The surface this binder covers is a shallow, mostly greasy patch where the target's flexible start, the face of a helix and two loops come together, with a few charged groups around it. The target is a helix-turn-helix type 11 domain-containing protein, possibly only one domain of it; folds of this kind commonly bind DNA. The binder is a nanobody, a single antibody domain that reaches its target mainly through three loops, CDR1, CDR2 and CDR3.

Target sequence: MDLKGNDKRIYSLIGVGIEKAITARHIAQQTNLDKRTVRECVRRLIIKHKIPIIGNRKGNHKGYFIPANHSELMAGIGALEKQIEEEKKRLEVLLEAEV

Starting nanobody sequence: QVQLQESGGGLVQAGGSLTLSCAVSGLTSSVFVMGWFRQAPGKEREFVAAIDLLVGSTYYTDSVKGRFTISRDNAKNTVFLQMNSLKPEDTAVYYCAAITRPVKEKPNALGMYKYWGQGTQVTVSS

The predicted pose of the binder on its target:
Amino acid sequence: MDLKGNDKRIYSLIGVGIEKAITARHIAQQTNLDKRTVRECVRRLIIKHKIPIIGNRKGNHKGYFIPANHSELMAGIGALEKQIEEEKKRLEVLLEAEV
Amino acid sequence: QVQLQESGGGLVQAGGSLTLSCAVSGLTSSVFVMGWFRQAPGKEREFVAAIDLLVGSTYYTDSVKGRFTISRDNAKNTVFLQMNSLKPEDTAVYYCAAITRPVKEKPNALGMYKYWGQGTQVTVSS
């Protein structure tokens, strides 16, 4: 299914390679959307449209990008796996909680 | 794993038309670009047309512009090449091919395509 509306506009701003990372704030500024809408669109690009977008929070190239090579892809996978493991630990505490 | 199967080739007189189809199966959600290449006897495989399945952009080599149209079905499982005003120099084996990563550049290089079909013969007689 072709990208439409805000999803297409946001996809056009997300570059290939970590050096082209673009923040939600910059995307919001360029599209005149709020950051929550930008994040929702990025989530849809990843989950519905299967685009391998990495969100980098560290270093000089913060923001969203599409990995340009295997090294960038594996680094993004590793970072996401660590994030998921931390969230699973939080979930496990809640699953075991009594009320 | 993506599998590609071409169909629709055959013999046609110059000035005629054919529609090629490419059926896509396997991990179809990993396919971002579909392309058509062709190889005439004694020549290297050359780019013909491509469609970016995310944004809908189409690309054509100069010799087929205005005569060939690449398109897809709504389910993205089949890609078509409508070939009109066929010429004897269009005679070749036509291959469909797939790129399984997002691309921001023109998808006209052989090395960009990871998966290939078996090919279908198109013969244009004078």

Residues are numbered sequentially along each chain as shown. Every structure and every verdict here is computed: the labels express predicted interface quality, and no experiment stands behind them.

On the target, the patch includes Met1, Asp2 and Leu3 at the start of the chain, Tyr11 on a helix, Ile14 and Val16 just after it, and Lys50, Ile51, Pro52 and Ile66 on loops. In the starting model, the binder's Phe32 (CDR1) lies against target Lys50 and Ile51. Leu54 (CDR2) nestles among target Leu3, Tyr11 and Ile51 and shares a backbone-to-backbone hydrogen bond with Leu3, while its neighbor Val55 touches Tyr11. In CDR3, Pro102 rests on target Pro52 and Ile66, and the side chain of Lys104 hydrogen-bonds to the backbone of Tyr11 and Ile14. From the framework, Arg72 forms a salt bridge with Asp2 and Lys76 leans on Met1. This is the first current lead, and each design below is compared with whichever lead stands at that point.

Take CDR2 first, where the binder's Leu54 is exchanged for another branched, greasy residue of the same size. Is the L54I variant going to bind the target worse?

Prediction: No, about equally. The current lead stays as it was. Ile54 keeps the backbone hydrogen bond with target Leu3 and the contacts with Leu3 and Tyr11, but loses the one with Ile51. The likely reason for so small an effect is that size and greasiness are nearly unchanged.

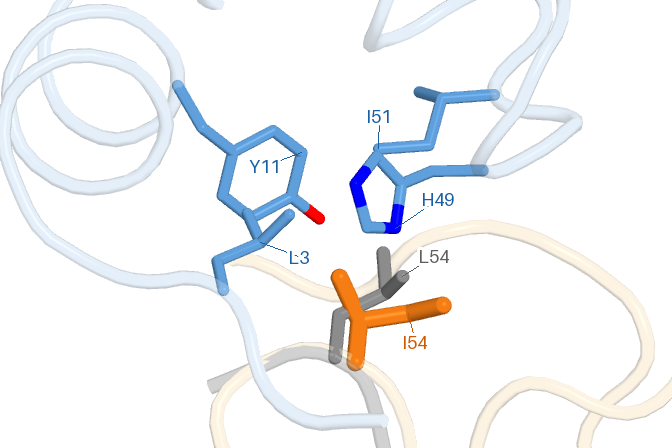
Close-up of L54I, with the old side chain in gray, the new one in orange and target residues Leu3, Tyr11, His49 and Ile51 in blue. These views use one predicted model apiece and draw its polar contacts as dashes; the text counts only contacts that most of the models share.

The next design makes two replacements, one in CDR2 and one in CDR3. Is L53N/K104E a gain-of-affinity substitution?

Prediction: No, it reduces affinity, and by a large margin, so the lead is kept. Leu53 had only grazed target Met1 and Asp2, whereas Lys104 held the backbone of Tyr11 and Ile14 and lay along Tyr11 and Val16. Neither new side chain is placed reliably. Reversing the charge at 104 plausibly hurts, but this pair cannot divide the blame.

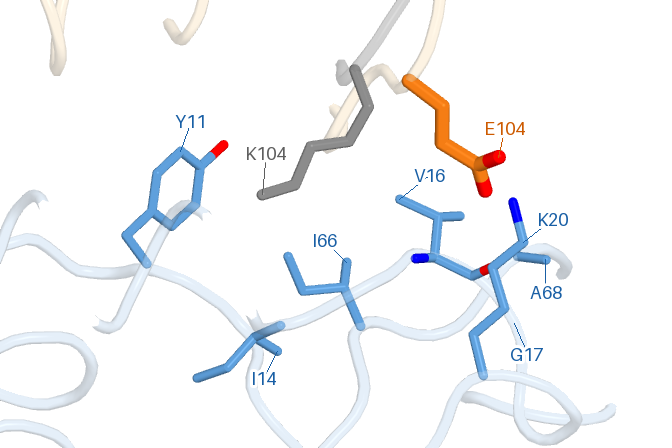
Close-up of K104E laid onto the earlier design's pose, with target residues Tyr11, Ile14, Val16, Gly17, Lys20, Ile66 and Ala68.

Now Lys104 changes alone, to a greasy residue without charge. Would K104L be a step backward for this binder?

Prediction: Yes, binding worsens, again by a large margin, and the lead does not change. The lysine side chain had combined hydrogen bonds to the backbone of target Tyr11 and Ile14 with packing on Tyr11 and Val16. Leucine can offer grease but no hydrogen bond, which probably explains the loss; the model gives it no trustworthy position.

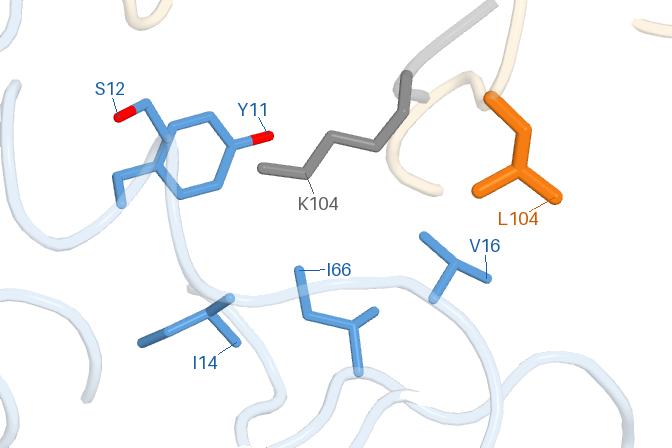
Close-up of K104L laid onto the earlier design's pose, with target residues Tyr11, Ser12, Ile14, Val16 and Ile66.

Here the aromatic residue of CDR1 and a greasy one in CDR2 are replaced together. Is F32L/L53N tolerated without loss of affinity?

Prediction: No, affinity is lost, heavily, and the lead stays in place. Phe32 had covered target Lys50 and Ile51; Leu53 had made only slight contact with Met1 and Asp2. Neither Leu32 nor Asn53 settles into a dependable pose. Losing the aromatic ring may matter, but the pair leaves open which replacement does the damage.

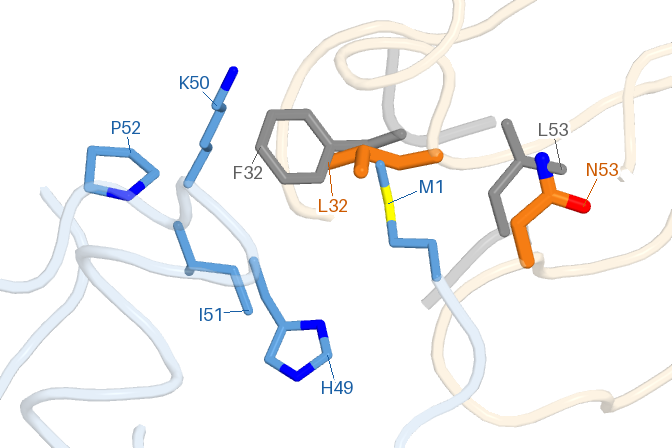
Close-up of F32L and L53N, with target residues Met1, His49, Lys50, Ile51 and Pro52.

Two CDR2 positions now grow at once, one to a large aromatic residue and the other from no side chain to a greasy one. Any binding penalty from L54Y/G56L?

Prediction: Yes, a large penalty, and the lead is unchanged. Leu54 had sat against target Leu3, Tyr11 and Ile51, and Gly56 had just brushed Asp2. The model is not confident where either new side chain goes. Added bulk in a close-fitting loop is a reasonable suspect, though the two replacements cannot be told apart.

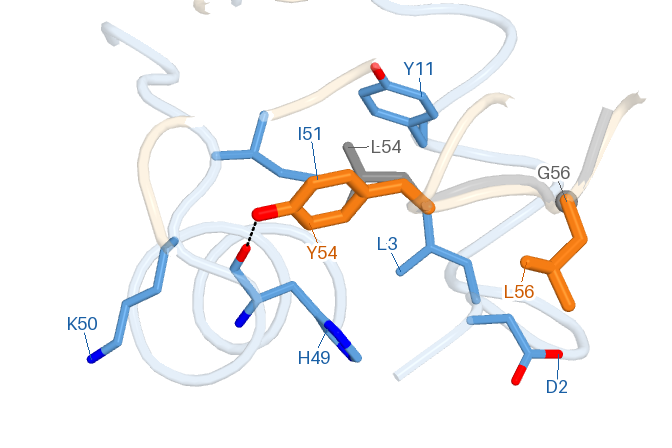
Close-up of L54Y and G56L, with target residues Asp2, Leu3, Tyr11, His49, Lys50 and Ile51.

The same position, 54, can also shrink. Is the L54A variant going to bind the target worse?

Prediction: No, better, and it becomes the current lead. Ala54 keeps the backbone hydrogen bond with target Leu3 and still touches Leu3 and Tyr11; it gives up Ile51 and gains Met1. Around it, Phe32 now also reaches Met1, Val55 reaches Lys8 and Arg72 lies against Asp2. A smaller side chain perhaps lets the loop sit closer to the target.

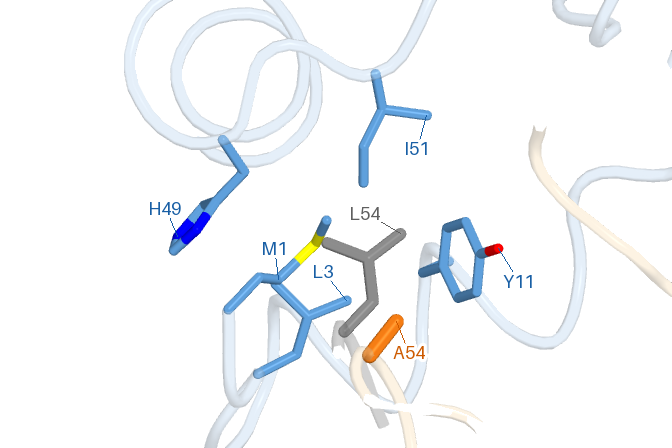
Close-up of L54A, with target residues Met1, Leu3, Tyr11, His49 and Ile51.

Next door in CDR2, Val55 now contacts Lys8 and Tyr11 on the target's helix, and its backbone hydrogen-bonds to Lys8. Is V55A a gain-of-affinity substitution?

Prediction: No, it reduces affinity, by a large margin, and the lead holds. Alanine is still greasy but smaller, so it likely covers too little of Lys8 and Tyr11. The model no longer places residue 55 with confidence.

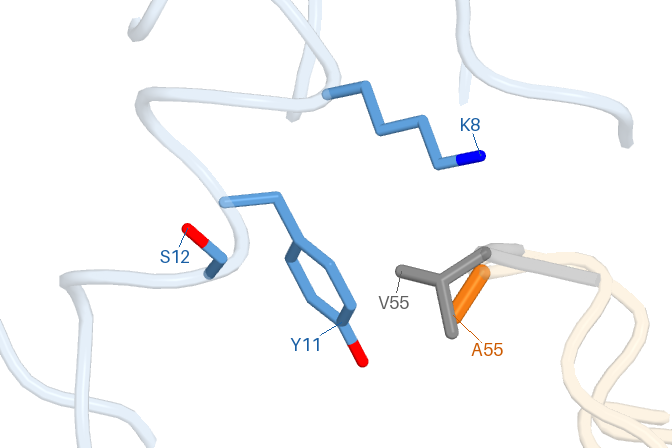
Close-up of V55A, with target residues Lys8, Tyr11 and Ser12.

In CDR1, Ser30 gives way to a residue that keeps the hydroxyl and adds a methyl group. Would S30T be a step backward for this binder?

Prediction: No, a step forward, and this design becomes the current lead. Ser30 had no lasting contact with the target; Thr30 lightly meets Met1, His49 and Lys50. The extra methyl group may supply that touch, although contacts so slight are thin support for the improvement.

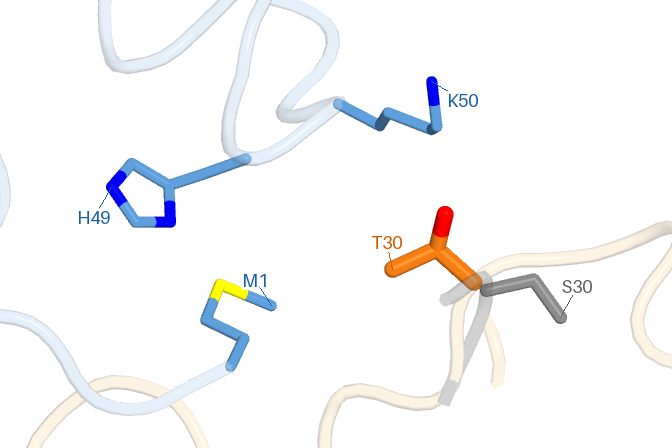
Close-up of S30T, with target residues Met1, His49 and Lys50.

Leu53 of CDR2, at the edge of the interface, is now replaced on its own by a small polar residue. Is L53S tolerated without loss of affinity?

Prediction: No, affinity is lost, and the drop is large; the lead remains. Yet Ser53 grazes target Met1 and Asp2 just as Leu53 did, and the only listed loss is the packing of the binder's Arg72 on Asp2. Less grease near Met1 could contribute, but the contacts do not account for a fall this size.

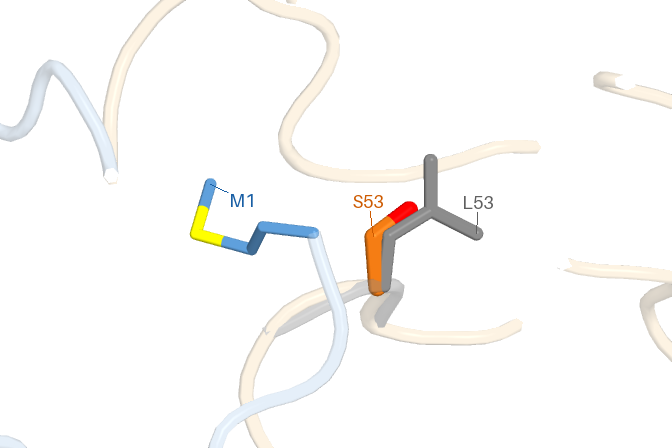
Close-up of L53S, with target residue Met1.

The same leucine can instead become long and positively charged. Any binding penalty from L53R?

Prediction: Yes, a large penalty, and the lead stands. The target's Asp2 is close by, so a positive charge might look welcome, but the model finds no reliable place for Arg53. Exchanging grease for charge is probably costly here, even though Leu53 itself made only faint contacts.

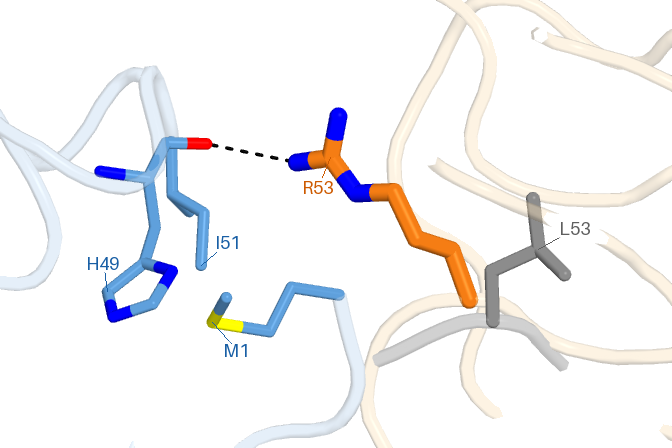
Close-up of L53R, with target residues Met1, His49 and Ile51.

Back at position 55, valine is replaced by the largest aromatic side chain. Is the V55W variant going to bind the target worse?

Prediction: Yes, far worse, so the lead is kept. Val55 had filled its place against target Lys8 and Tyr11 while its backbone bonded to Lys8. Trp55 has no settled pose. It is probably too bulky for this spot, just as alanine appears too small.

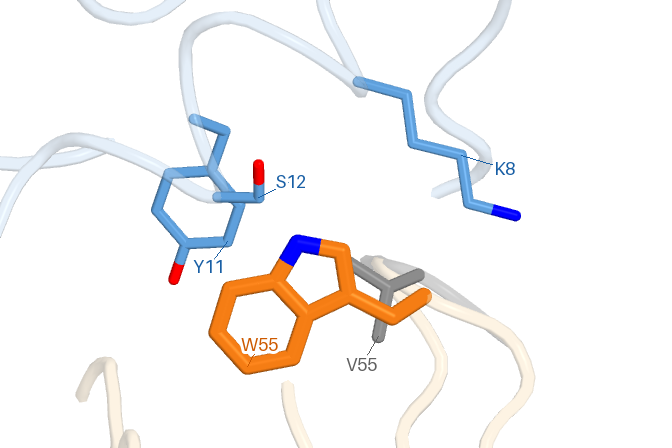
Close-up of V55W, with target residues Lys8, Tyr11 and Ser12.

Two greasy residues, one in CDR1 and one in CDR2, both become methionine. Is F32M/L53M a gain-of-affinity substitution?

Prediction: No, it reduces affinity, and greatly; the lead does not move. Met32 keeps target Met1 but loses Ile51, while Met53 grazes Met1 and Asp2 as before. Thr30 gains packing on Met1 and Asn74 on Asp2, but Arg72 loses its hydrogen bond to the backbone of Met1, and Lys104 its packing on Tyr11. Those losses may outweigh the gains; which methionine causes them is unresolved.

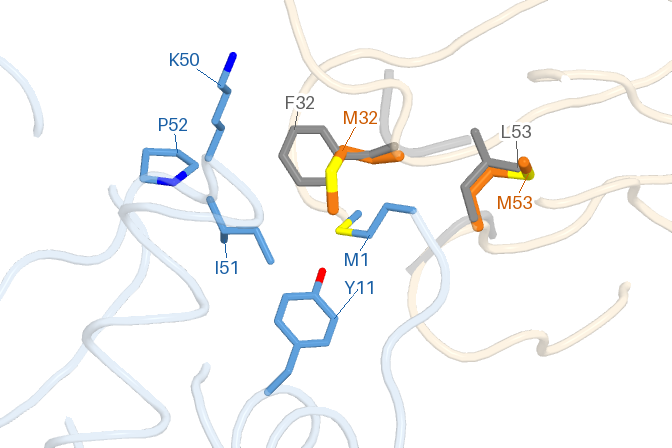
Close-up of F32M and L53M, with target residues Met1, Tyr11, Lys50, Ile51 and Pro52.

In CDR3, Pro102 is replaced by a more polar residue. Would P102T be a step backward for this binder?

Prediction: Yes, binding worsens by a large margin, and the lead is retained. Pro102 had rested on target Pro52 and Ile66, both greasy. Thr102 finds no dependable position there, perhaps because its hydroxyl suits such neighbors poorly.

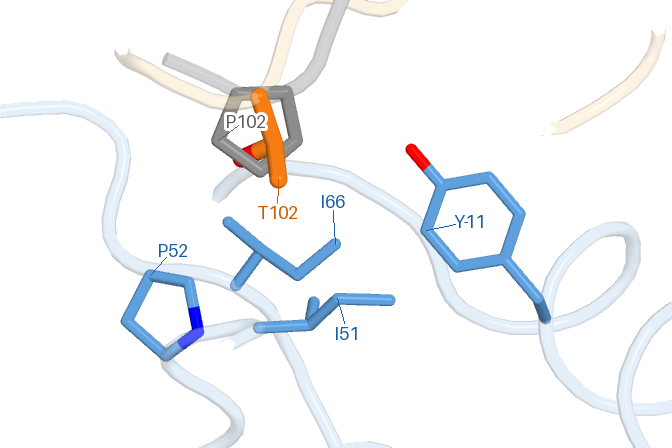
Close-up of P102T, with target residues Tyr11, Ile51, Pro52 and Ile66.

This design pairs a charged residue in CDR2 with a smaller one in CDR3. Is V55K/P102A tolerated without loss of affinity?

Prediction: No, affinity is lost, again heavily, and the lead is unchanged. Val55 had faced target Lys8 and Tyr11, and Pro102 had faced Pro52 and Ile66; neither replacement is placed with confidence. A lysine beside the target's Lys8 invites repulsion between like charges, but the share owed to each replacement is unknown.

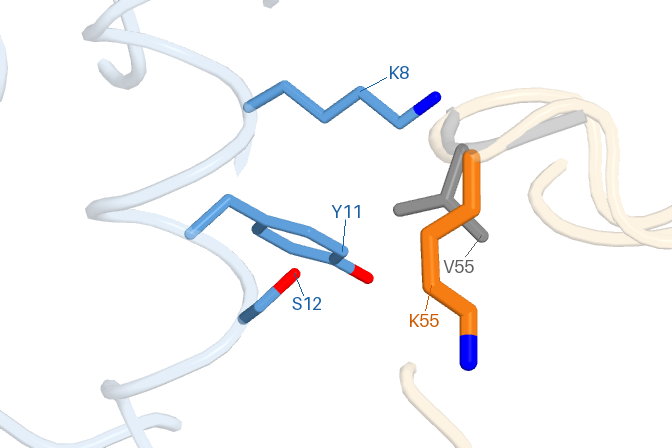
Close-up of V55K laid onto the earlier design's pose, with target residues Lys8, Tyr11 and Ser12.

Position 54, now alanine, can lose its side chain altogether. Any binding penalty from A54G?

Prediction: Yes, a large one, and the lead stays. Ala54 had touched target Met1, Leu3 and Tyr11 and shared the backbone hydrogen bond with Leu3. With glycine the model loses confidence in the placement. Glycine removes the greasy contact and makes the backbone more flexible, and either could be the reason.

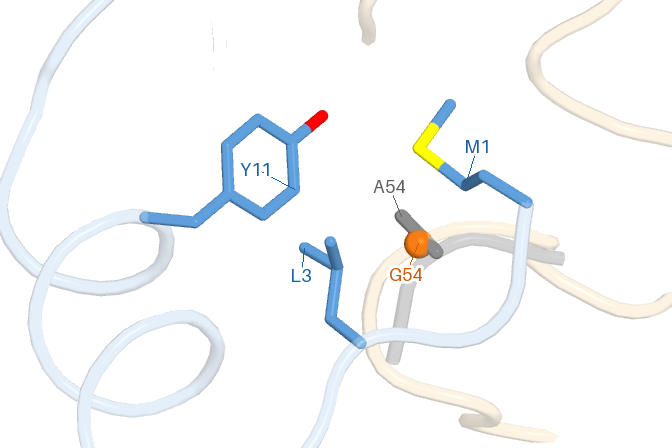
Close-up of A54G, with target residues Met1, Leu3 and Tyr11.

The opposite move at 54 restores a larger, branched side chain. Is the A54I variant going to bind the target worse?

Prediction: Yes, worse, though not as drastically as with glycine, and the lead remains. Ile54 keeps the backbone hydrogen bond with target Leu3 and its contacts with Leu3 and Tyr11, but not Met1. Elsewhere Phe32 loses Met1, and Val55 loses both its packing on Lys8 and its backbone hydrogen bond to it. The extra bulk probably disturbs these neighbors.

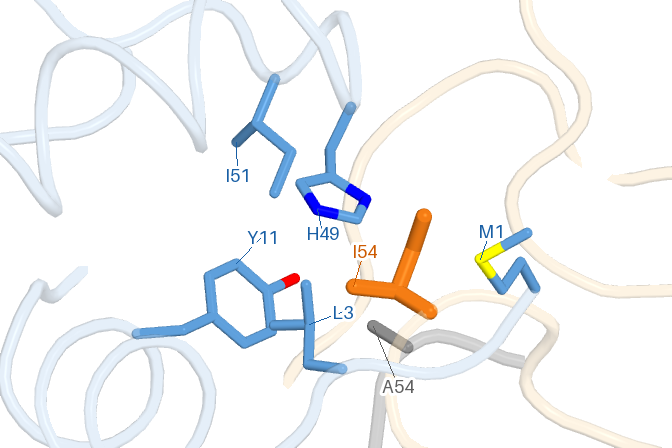
Close-up of A54I, with target residues Met1, Leu3, Tyr11, His49 and Ile51.

Two neighbors in CDR2 change together, alanine to a compact, rigid residue and valine to a longer, unbranched one. Is A54P/V55M a gain-of-affinity substitution?

Prediction: Yes, affinity improves, and the design becomes the current lead. Pro54 keeps every contact of Ala54: target Met1, Leu3 and Tyr11, plus the backbone hydrogen bond with Leu3. Met55 keeps Lys8 and Tyr11, with its backbone still bonded to Lys8, and adds Ser12. The longer side chain plausibly gains that extra contact, but the benefit belongs to the pair, since neither replacement is seen alone.

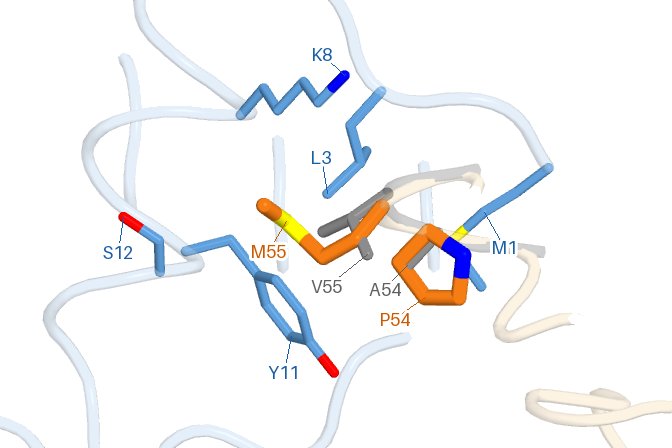
Close-up of A54P and V55M, with target residues Met1, Leu3, Lys8, Tyr11 and Ser12.

Finally, a negative charge enters CDR1 while Pro102 in CDR3 becomes leucine. Would V31E/P102L be a step backward for this binder?

Prediction: Yes, binding worsens by a large margin, and the lead keeps its place. Val31 had only skimmed target Met1, while Pro102 had covered Pro52 and Ile66. Neither new residue has a confident pose. Leucine is greasy too, so grease alone may not be enough at 102, but the accompanying glutamate prevents a firm reading.

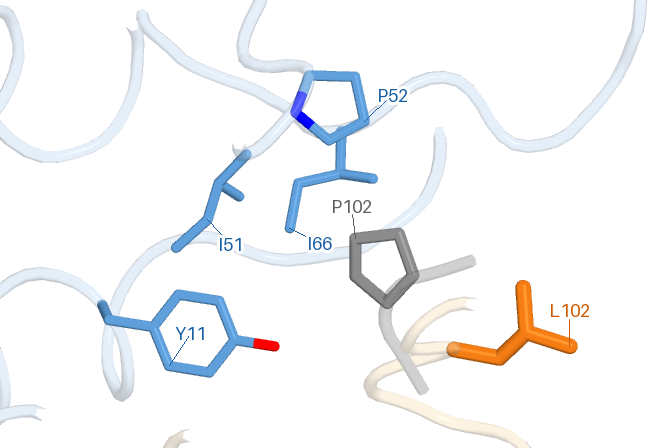
Close-up of P102L laid onto the earlier design's pose, with target residues Tyr11, Ile51, Pro52 and Ile66.

The best design overall is therefore the one carrying S30T, L54P and V55M relative to the start, and it is predicted to be far better than the starting nanobody.

Final nanobody sequence: QVQLQESGGGLVQAGGSLTLSCAVSGLTSTVFVMGWFRQAPGKEREFVAAIDLPMGSTYYTDSVKGRFTISRDNAKNTVFLQMNSLKPEDTAVYYCAAITRPVKEKPNALGMYKYWGQGTQVTVSS

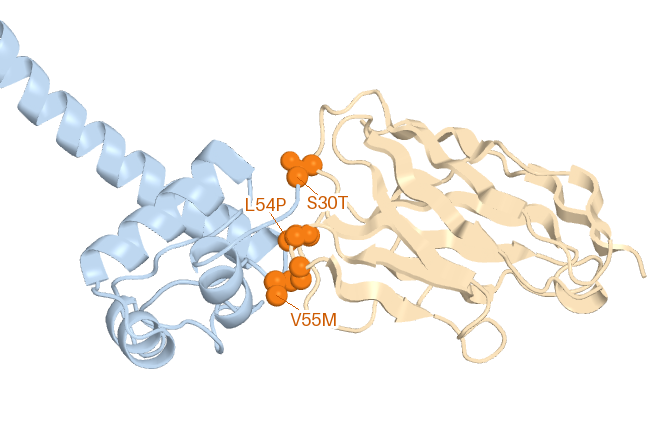
The whole final complex, with the target in pale blue, the binder in pale orange and the side chains that differ from the start as orange spheres.

What, then, does this target want from a binder? The predictions favor a CDR2 that fits closely against the target's first residues and its helix. At 54 they favor something compact but not absent: alanine improves on leucine, isoleucine gives that gain back, glycine fails, and proline does well alongside Met55. Tyrosine fails there too, though only in company with G56L. At 55 they favor a greasy side chain of middling size against target Lys8 and Tyr11. Alanine and tryptophan both fail alone, lysine fails in a pair, and methionine succeeds in a pair.

In CDR3, position 104 calls for lysine, whose side chain can both hydrogen-bond to the backbone of target Tyr11 and Ile14 and pack on its surroundings; neither glutamate nor leucine substitutes for it. Proline at 102 is best kept against target Pro52 and Ile66: threonine fails alone, while alanine and leucine fail only in mixed company. In the framework, Arg72 is worth preserving for its salt bridge with target Asp2, although no design replaces it directly.

Leu53 deserves more caution than its faint contacts suggest, since serine and arginine each cost a great deal alone. Phe32 looks valuable against target Met1 and Ile51, but it changes only together with Leu53, so its own weight remains uncertain. At the rim, a small addition such as Thr30 is predicted to help. What the predictions advise against is polarity or charge in the greasy spots, bulk at 54, and either too much or too little at 55.